Tuning a minibinder against an Asp23/Gls24 family protein

The binder covered the exposed edge of a beta sheet, the neighbouring face of that sheet and one side of a helix. This surface belonged to an Asp23/Gls24 family envelope stress response protein from Mycoplasmatota. All structures and binding effects described here were computed, and none were measured.

Target sequence: MEHVSVNTKMNFSFNVELKVIREAILSIQKKINTIKFDKNFLLLLNSPKTNVSISMNYKIKNIKDFAFETKRLIFLIEQKVFSLINTKPININLVFEGIINENQ

Starting binder, 78 residues: QELEEALREAIESVLEDIGDDELEIYDDEDDIWAVIVVDEDDVEEVARRLAELVEELAAEGKLDRPIYTFIFRRRDEQ

Predicted complex (target, then binder):
């Protein structure tokens, strides 16, 4: 099972499985209705297995909020990852897919 | 400055046909933003390669700020 190795200041380490990180990021979707992101986003482990990169397709509700919603999504992803592995992701790639179609 | 140039060179090496107006890099004090326009069929491969490029930069000690990339699909008028 793929995992991130997290070193602590107390001379021991522990592992965080990628599936735990994925579930944490997916939980963002439950609290936001102005952003819709693809649940099959890429979650890639770096070579030393100390961090991850994320690539995610997303849509937003209102194009006038593009900059705000995009930065909000980045912030939320960073918060979830930081809470698990005590560092920000190496890189977040976002693929803008357009507007959420809520009518008709 | 040095990170911006390294990032541009790495991206251009992977995306050989990328034009000047299809890659913009914004360097400010807190982070670096790359905006990249790619063909729809290339999006997943580009995303994977970008993660590898950032890892290479980190291994070289060149990452001193967060890097965010925005990938836009090229809208072809065929």
């Amino acid at each position: 099972m793929e995992h991130v190795s997290v070193n602590t200041k107390m001379n021991f380490s522990f592992n965080v499985e990628l599936k735990v990180i994925r579930e944490a990021i997916l939980s963002i979707q439950k609290k936001i209705n102005t952003i819709k992101f693809d649940k099959n986003f890429l979650l890639l482990l770096n070579s030393p297995k100390t961090n991850v990169s994320i690539s995610m397709n997303y849509k937003i509700k209102n194009i006038k909020d593009f900059a705000f919603e995009t930065k909000r999504l980045i912030f939320l992803i960073e918060q979830k990852v930081f809470s698990l592995i005590n560092t920000k992701p190496i890189n977040i790639n976002l693929v803008f897919e357009g507007i959420i179609n809520e009518n008709q | 400055q040095e990170l911006e140039e390294a990032l541009r060179e790495a991206i251009e090496s992977v995306l050989e046909d990328i034009g000047d107006d299809e890659l913009e890099i914004y360097d400010d004090e807190d982070d670096i933003w790359a905006v990249i326009v790619v063909d729809e069929d290339d999006v997943e491969e580009v995303a994977r390669r970008l993660a590898e490029l950032v890892e290479e930069l980190a291994a070289e000690g060149k990452l001193d700020r967060p890097i965010y990339t925005f990938i836009f699909r090229r809208r072809d008028e065929q």

In the starting model, the binder's third strand paired with the target's edge strand, from Ile92 to Phe96, through backbone hydrogen bonds. Side chains alternate sides along a strand, so binder Tyr68, Phe70 and Phe72 faced the target's helix, while Thr69 and Ile71 lay on the other face, where the binder's second helix crossed the sheet. Each mutant was built on the best design so far, the incumbent, and compared with it.

The binder carrying I67V and F70I was predicted to outperform the starting design by a wide margin. Both mutations lay in the third strand. The backbone of Ile67 had hydrogen-bonded to target Asn91, whereas Val67 paired with the backbone of Ile92. Phe70 had rested against target Thr70, Ile74 and Leu94, and the smaller Ile70 gave up Ile74. Less bulk may have let the strands pair more comfortably, although neither mutation could be credited alone. The double mutant became the incumbent.

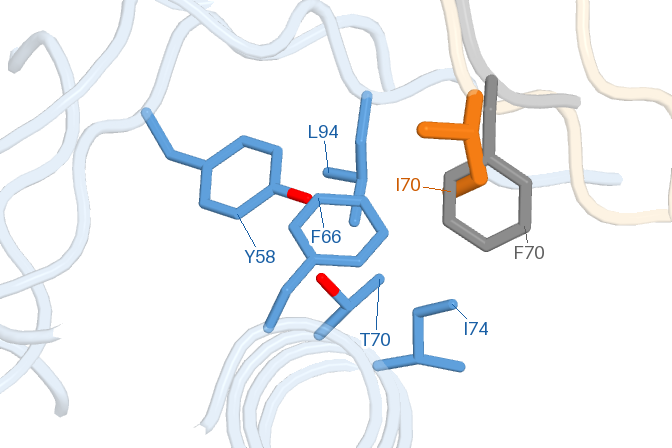
F70I near target Tyr58, Phe66, Thr70, Ile74 and Leu94, with the old side chain in gray, the new one in orange and target residues in blue. In every panel, a dashed line is a polar contact in that particular model; only those that persist from model to model count as bonds in the text.

The E55L mutation boosted predicted affinity for the target. In the second helix, Glu55 had touched target Asn46 and hydrogen-bonded to the backbone of Ser47. Leu55 lost that bond but nestled among Leu44, Asn46, Ser53 and Ile90. Binder Ala58 also met target Ile90, and binder Val67 met Asn91. Leucine probably suited this partly nonpolar patch better than a carboxylate, which is costly to shield from water. E55L was carried forward.

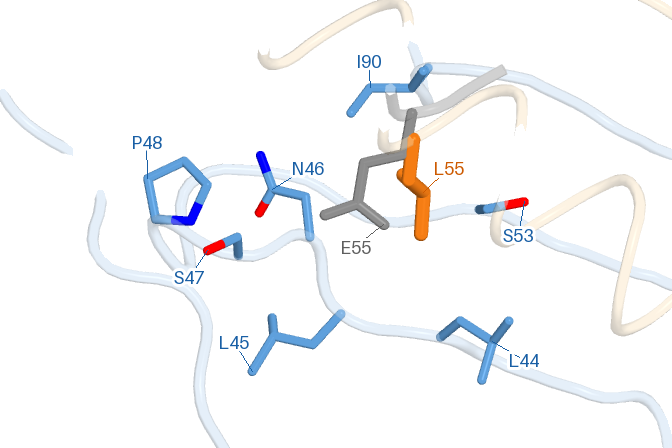
E55L with target residues including Leu44, Asn46, Ser47, Ser53 and Ile90.

Modeling suggested that, upon F72M, the binder retained its affinity. Late in the third strand, Met72 lay against target Phe66 and Phe96, just as Phe72 had. A long, flexible nonpolar side chain could apparently stand in for the ring, but it brought no advantage and the incumbent stayed.

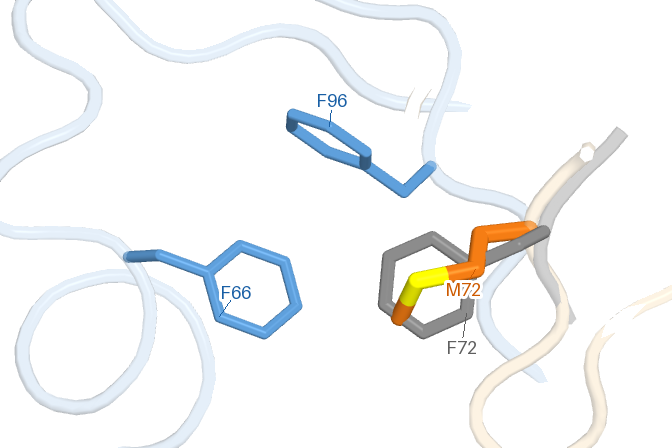
F72M beside target Phe66 and Phe96.

With V54H in place, predicted binding was weaker than for the incumbent. Val54, in the second helix, had leaned on target Asn91. His54 kept that contact and added a hydrogen bond, while binder Val67 lost its packing against the same asparagine. The new bond may not have repaid the cost of fitting in a larger, polar ring, and valine was kept.

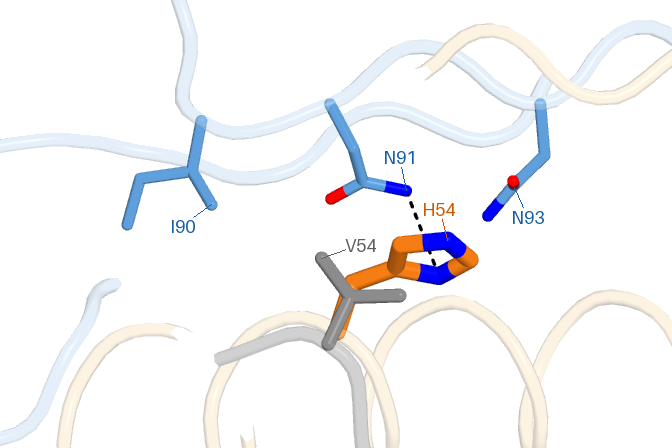
V54H beside target Ile90, Asn91 and Asn93.

According to the structural model, A58L decreased binding. Both alanine and leucine at this second-helix position touched target Ile90, so the extra bulk found no new partner. Binder Val67 gained backbone hydrogen bonds but stopped packing against target Asn91, and binder Trp33 lost target Lys71. Leucine may have nudged the binder out of its preferred seat, and it was discarded.

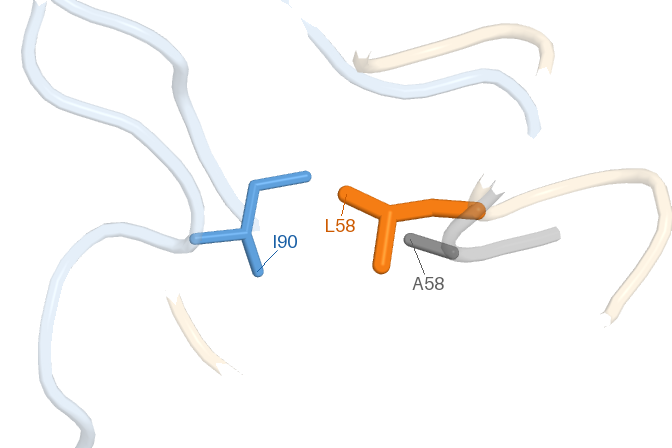
A58L beside target Ile90.

Introducing T69F and R75K into the binder kept its predicted affinity about the same. Phe69 preserved the strand pairing with target Ile92 and Leu94 and still lay against Asn93, but lacked threonine's hydrogen bond to that residue. Loop position 75 had no lasting target contact as arginine or lysine. The side-chain hydrogen bond therefore looked dispensable, though neither mutation was adopted.

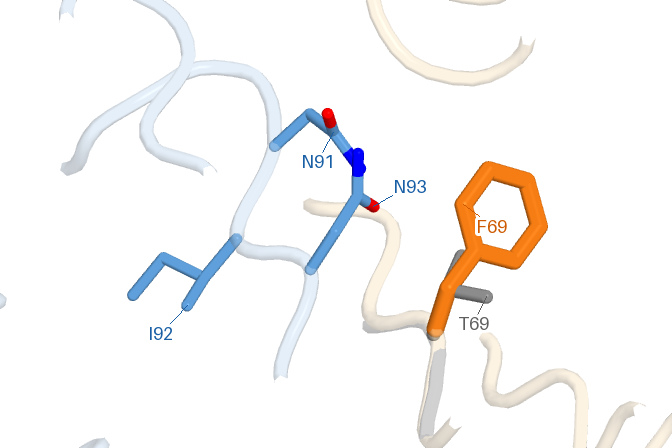
T69F beside target Asn91, Ile92 and Asn93.

The mutant carrying I70F and F72I fell far short of the incumbent in predicted binding. The restored Phe70 touched target Thr70, Ile74 and Leu94, where the incumbent's Ile70 touched only Leu94. Ile72, however, lost the hold that Phe72 had on target Phe66 and Phe96. Leaving those rings uncovered was a plausible cause, but the return of bulk at position 70 could also have contributed. The pair was rejected.

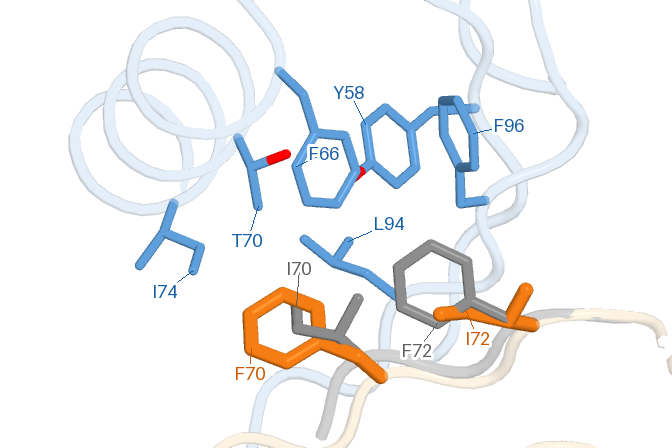
I70F and F72I with target Tyr58, Phe66, Thr70, Ile74, Leu94 and Phe96.

The I70N mutation spared predicted affinity. In place of isoleucine's nonpolar contact with target Leu94, Asn70 hydrogen-bonded to the Leu94 backbone and to target Tyr58. A polar group can be tolerated in an interface when it finds partners to replace water, which may have happened here. The incumbent kept Ile70.

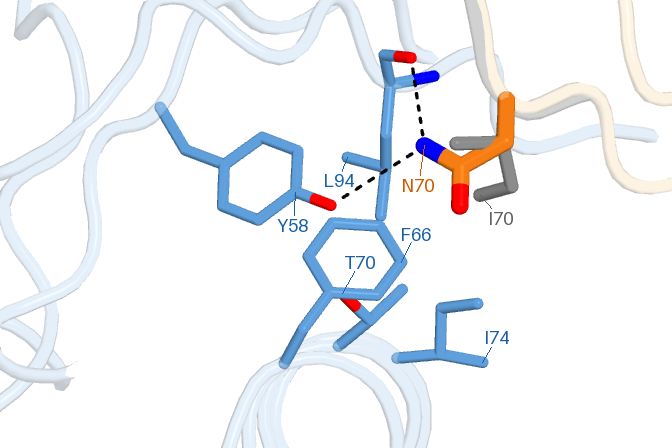
I70N among target Tyr58, Phe66, Thr70, Ile74 and Leu94.

Modeling suggested that the binder lost affinity upon I71V. Like Ile71, Val71 paired with the backbone of target Leu94 and Phe96 and sat against Val95. These unchanged contacts did not explain the loss, although valine, one carbon smaller, may have filled the space less completely. Ile71 stayed.

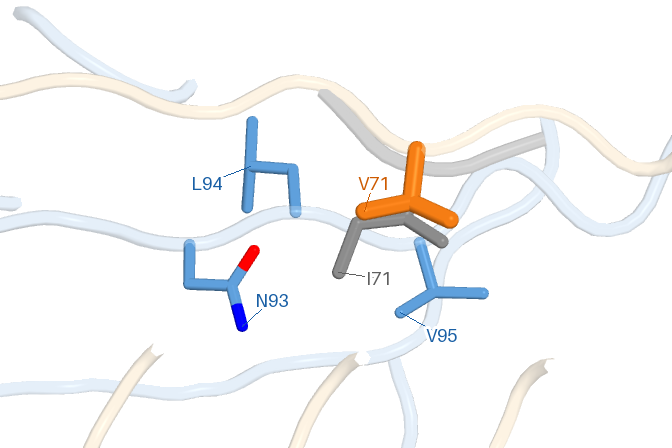
I71V beside target Asn93, Leu94 and Val95.

With E52K in place, computed binding was about the same as for the incumbent. Either side chain at this second-helix position only grazed target Leu44. Indifference to a full charge reversal suggested a peripheral site, and the mutation was not taken up.

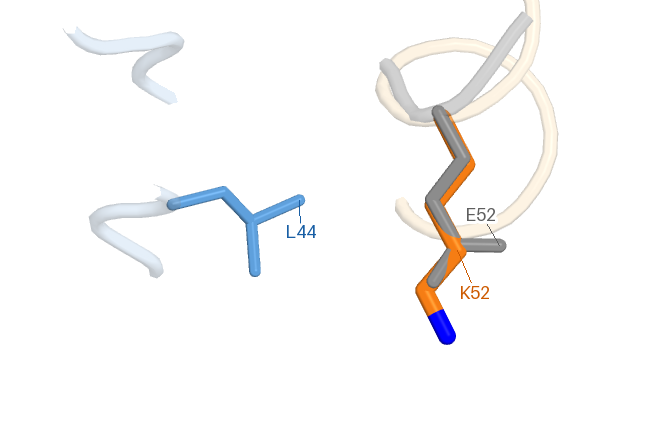
E52K near target Leu44.

According to the structural model, P66I together with I71F decreased binding. In the loop before the third strand, Pro66 had only brushed target Lys88 and Ile90, whereas Ile66 settled against Lys88. Phe71 kept the strand pairing and touched target Asn93 as well as Val95. The ring may have crowded the site, or the loop may have missed proline's rigidity, but this mutant could not separate the two. Both were dropped.

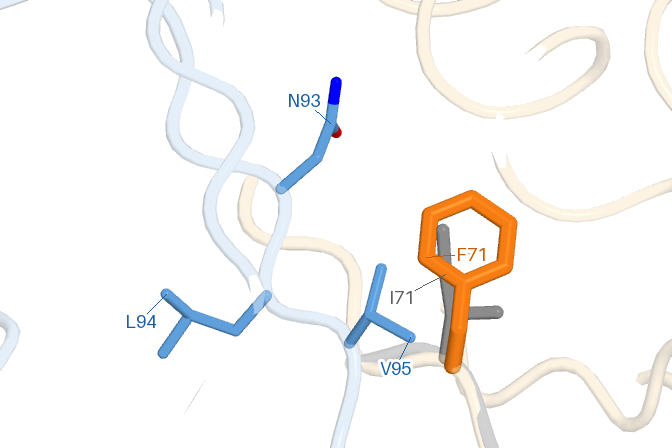
I71F beside target Asn93, Leu94 and Val95.

Introducing L53M left predicted affinity essentially unchanged. Although position 53 belonged to the second helix, neither leucine nor methionine made persistent contact with the target, which fitted the neutral result. The incumbent stood.

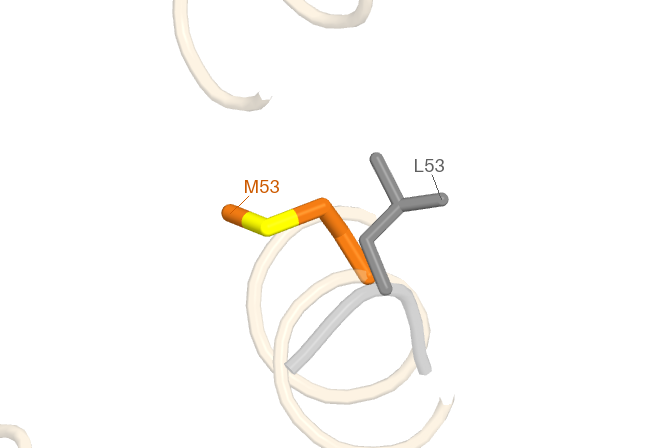
L53M, with no target residue close enough to be drawn.

The binder carrying V14I and R73P matched the incumbent in predicted binding. Position 14, in the first helix, had no stable target contact before or after. In the third strand, Pro73 traded arginine's salt bridge with target Glu97 for contact with Val95, and binder Ile70 lost touch with target Leu94. The salt bridge seemed either modest in value or replaceable. Neither mutation was kept.

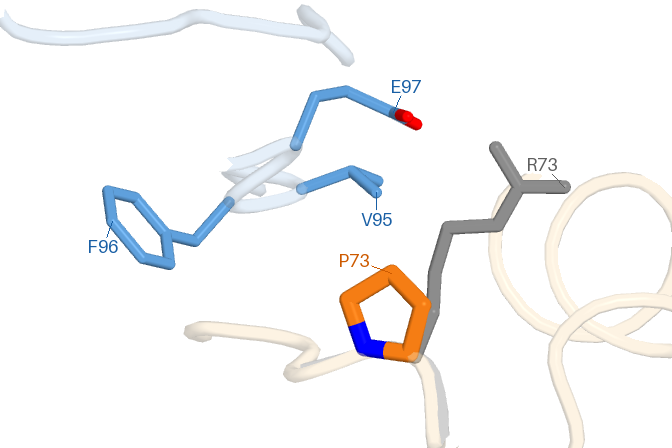
R73P beside target Val95, Phe96 and Glu97.

The T69I mutation boosted predicted affinity. Ile69 gave up threonine's hydrogen bond to target Asn93 but still lay against that residue and paired with Ile92 and Leu94. The backbone of binder Ala47 now bonded to Asn93, and binder Val67 extended the pairing to target Ile90. Isoleucine offers more nonpolar surface while keeping threonine's strand-favoring beta branch, which might explain why the earlier mutant with Phe69, lacking that branch, had only broken even. This mutant became the incumbent.

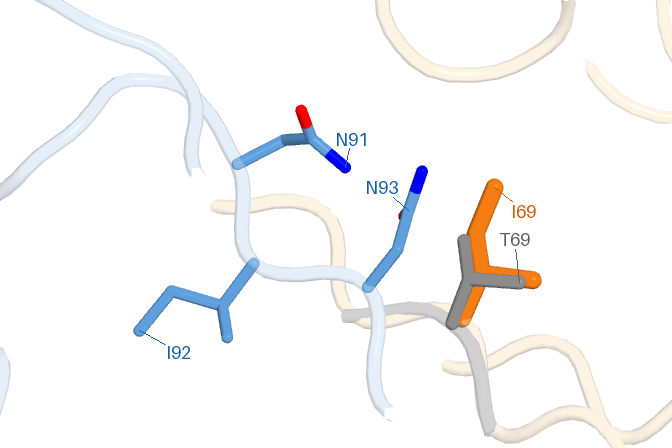
T69I beside target Asn91, Ile92 and Asn93.

Modeling suggested that, upon L50F, the binder lost affinity. Both residues at this second-helix position made only glancing contact with target Asn93, so the interface offered no clear explanation. The ring may have disturbed the binder's own packing. Leu50 was retained.

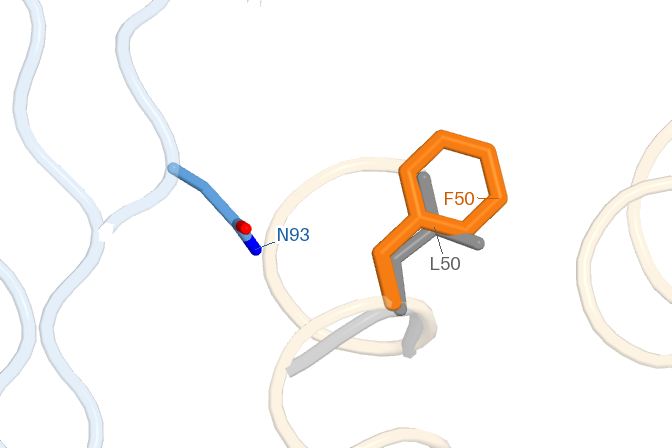
L50F near target Asn93.

With A47T in place, predicted binding was about level with the incumbent's. The backbone of Ala47, in the second helix, had hydrogen-bonded to target Asn93, while Thr47 merely skimmed Ser55 and Val95. Binder Val67 also lost its pairing with target Ile90. Both bonds had appeared with T69I, so their harmless loss hinted that they were not the main source of that gain. Ala47 stayed.

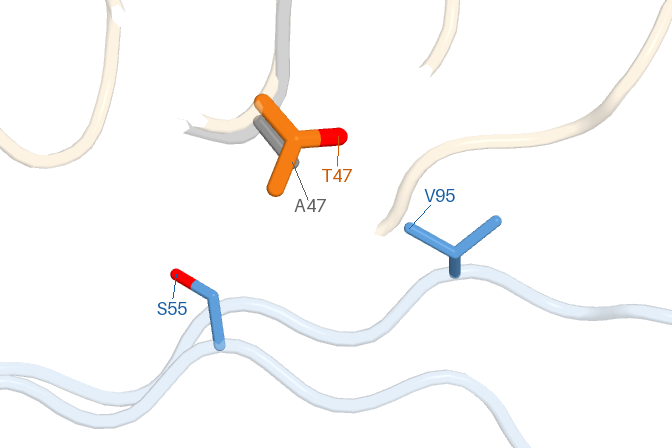
A47T near target Ser55 and Val95.

According to the structural model, G19K combined with L50F decreased binding. Loop position 19 made no sustained target contact in either form. Phe50, like leucine, scarcely reached target Asn93, and binder Ala47 lost its bond to that residue. Since L50F had been unfavorable alone, it was the likelier cause, and the pair was set aside.

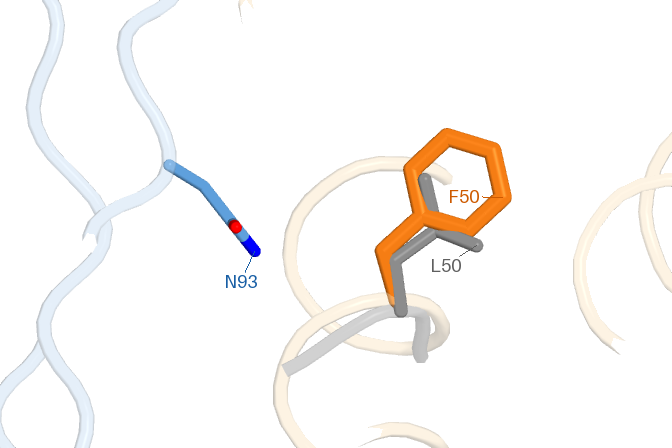
L50F, from the mutant also carrying G19K, near target Asn93.

Introducing A51G kept the binder's predicted affinity. Alanine and glycine alike made only marginal contact from the second helix with target Leu44, Ser53, Asn91 and Asn93, while the backbone of binder Ala47 switched from target Asn93 to Ser55. The methyl group appeared to matter little for binding, and the incumbent was unchanged.

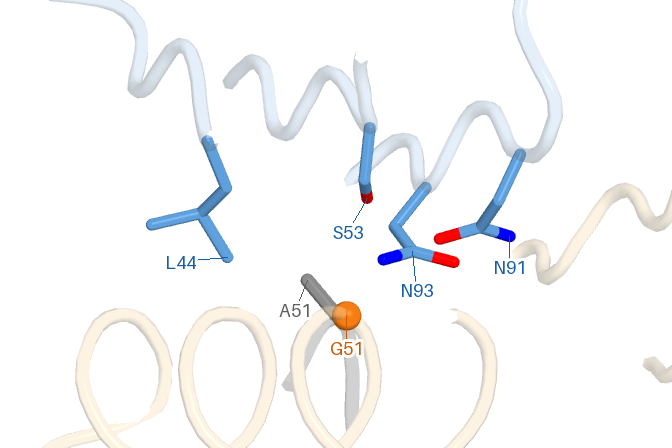
A51G near target Leu44, Ser53, Asn91 and Asn93.

The binder carrying D21E was predicted to bind about as well as the incumbent. The mutation lengthened a loop side chain without altering its charge, and neither version engaged the target steadily. It was not carried forward.

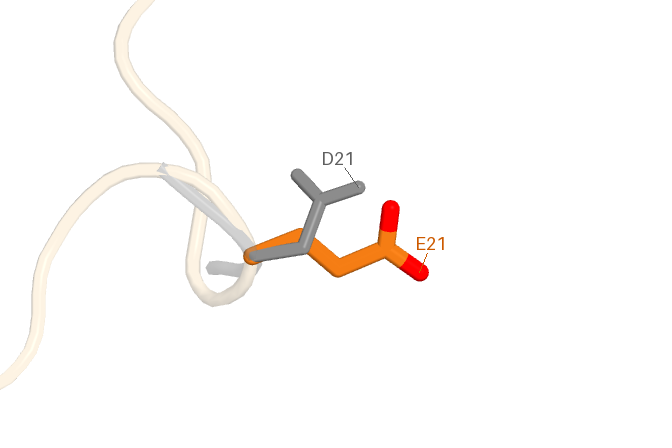
D21E, with no target residue near enough to be drawn.

The best design overall was the T69I mutant, which also carried I67V, F70I and E55L. It was predicted to bind far better than the starting design, and its interface was modeled with confidence.

Final sequence: QELEEALREAIESVLEDIGDDELEIYDDEDDIWAVIVVDEDDVEEVARRLAELVLELAAEGKLDRPVYIIIFRRRDEQ

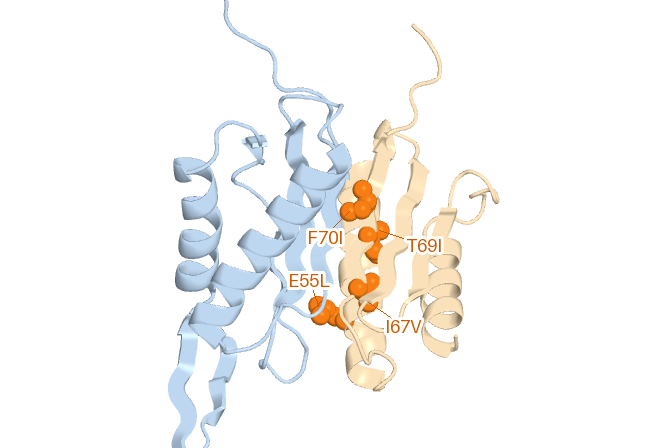
The final complex, with the target in pale blue, the binder in pale orange and side chains that differ from the start as orange spheres.

Taken together, the predictions favored a binder that extended the target's sheet, with binder positions 67, 69 and 71 pairing along target Ile90 to Phe96. Beta-branched nonpolar residues suited this row: Val67, Ile69 and Ile71, the last of which did not tolerate shortening to valine. On the helix side, position 72 appeared to need a nonpolar side chain that reached target Phe66 and Phe96, as phenylalanine and methionine did, while position 70 accepted the medium-sized isoleucine or asparagine. Binder Trp33 and Tyr68 covered target Ile74, and Tyr68 hydrogen-bonded to Glu78, though neither was varied.

In the binder's second helix, the predictions favored leucine over glutamate at position 55, against target Leu44 and Ile90, with compact Val54 and Ala58 nearby. They argued against phenylalanine at 50, histidine at 54 and leucine at 58, and against combining Phe70 with Ile72 or Ile66 with Phe71. Changes away from the interface offered no predicted gain, and within it a suitable size and shape appeared to count for more than an extra contact or hydrogen bond.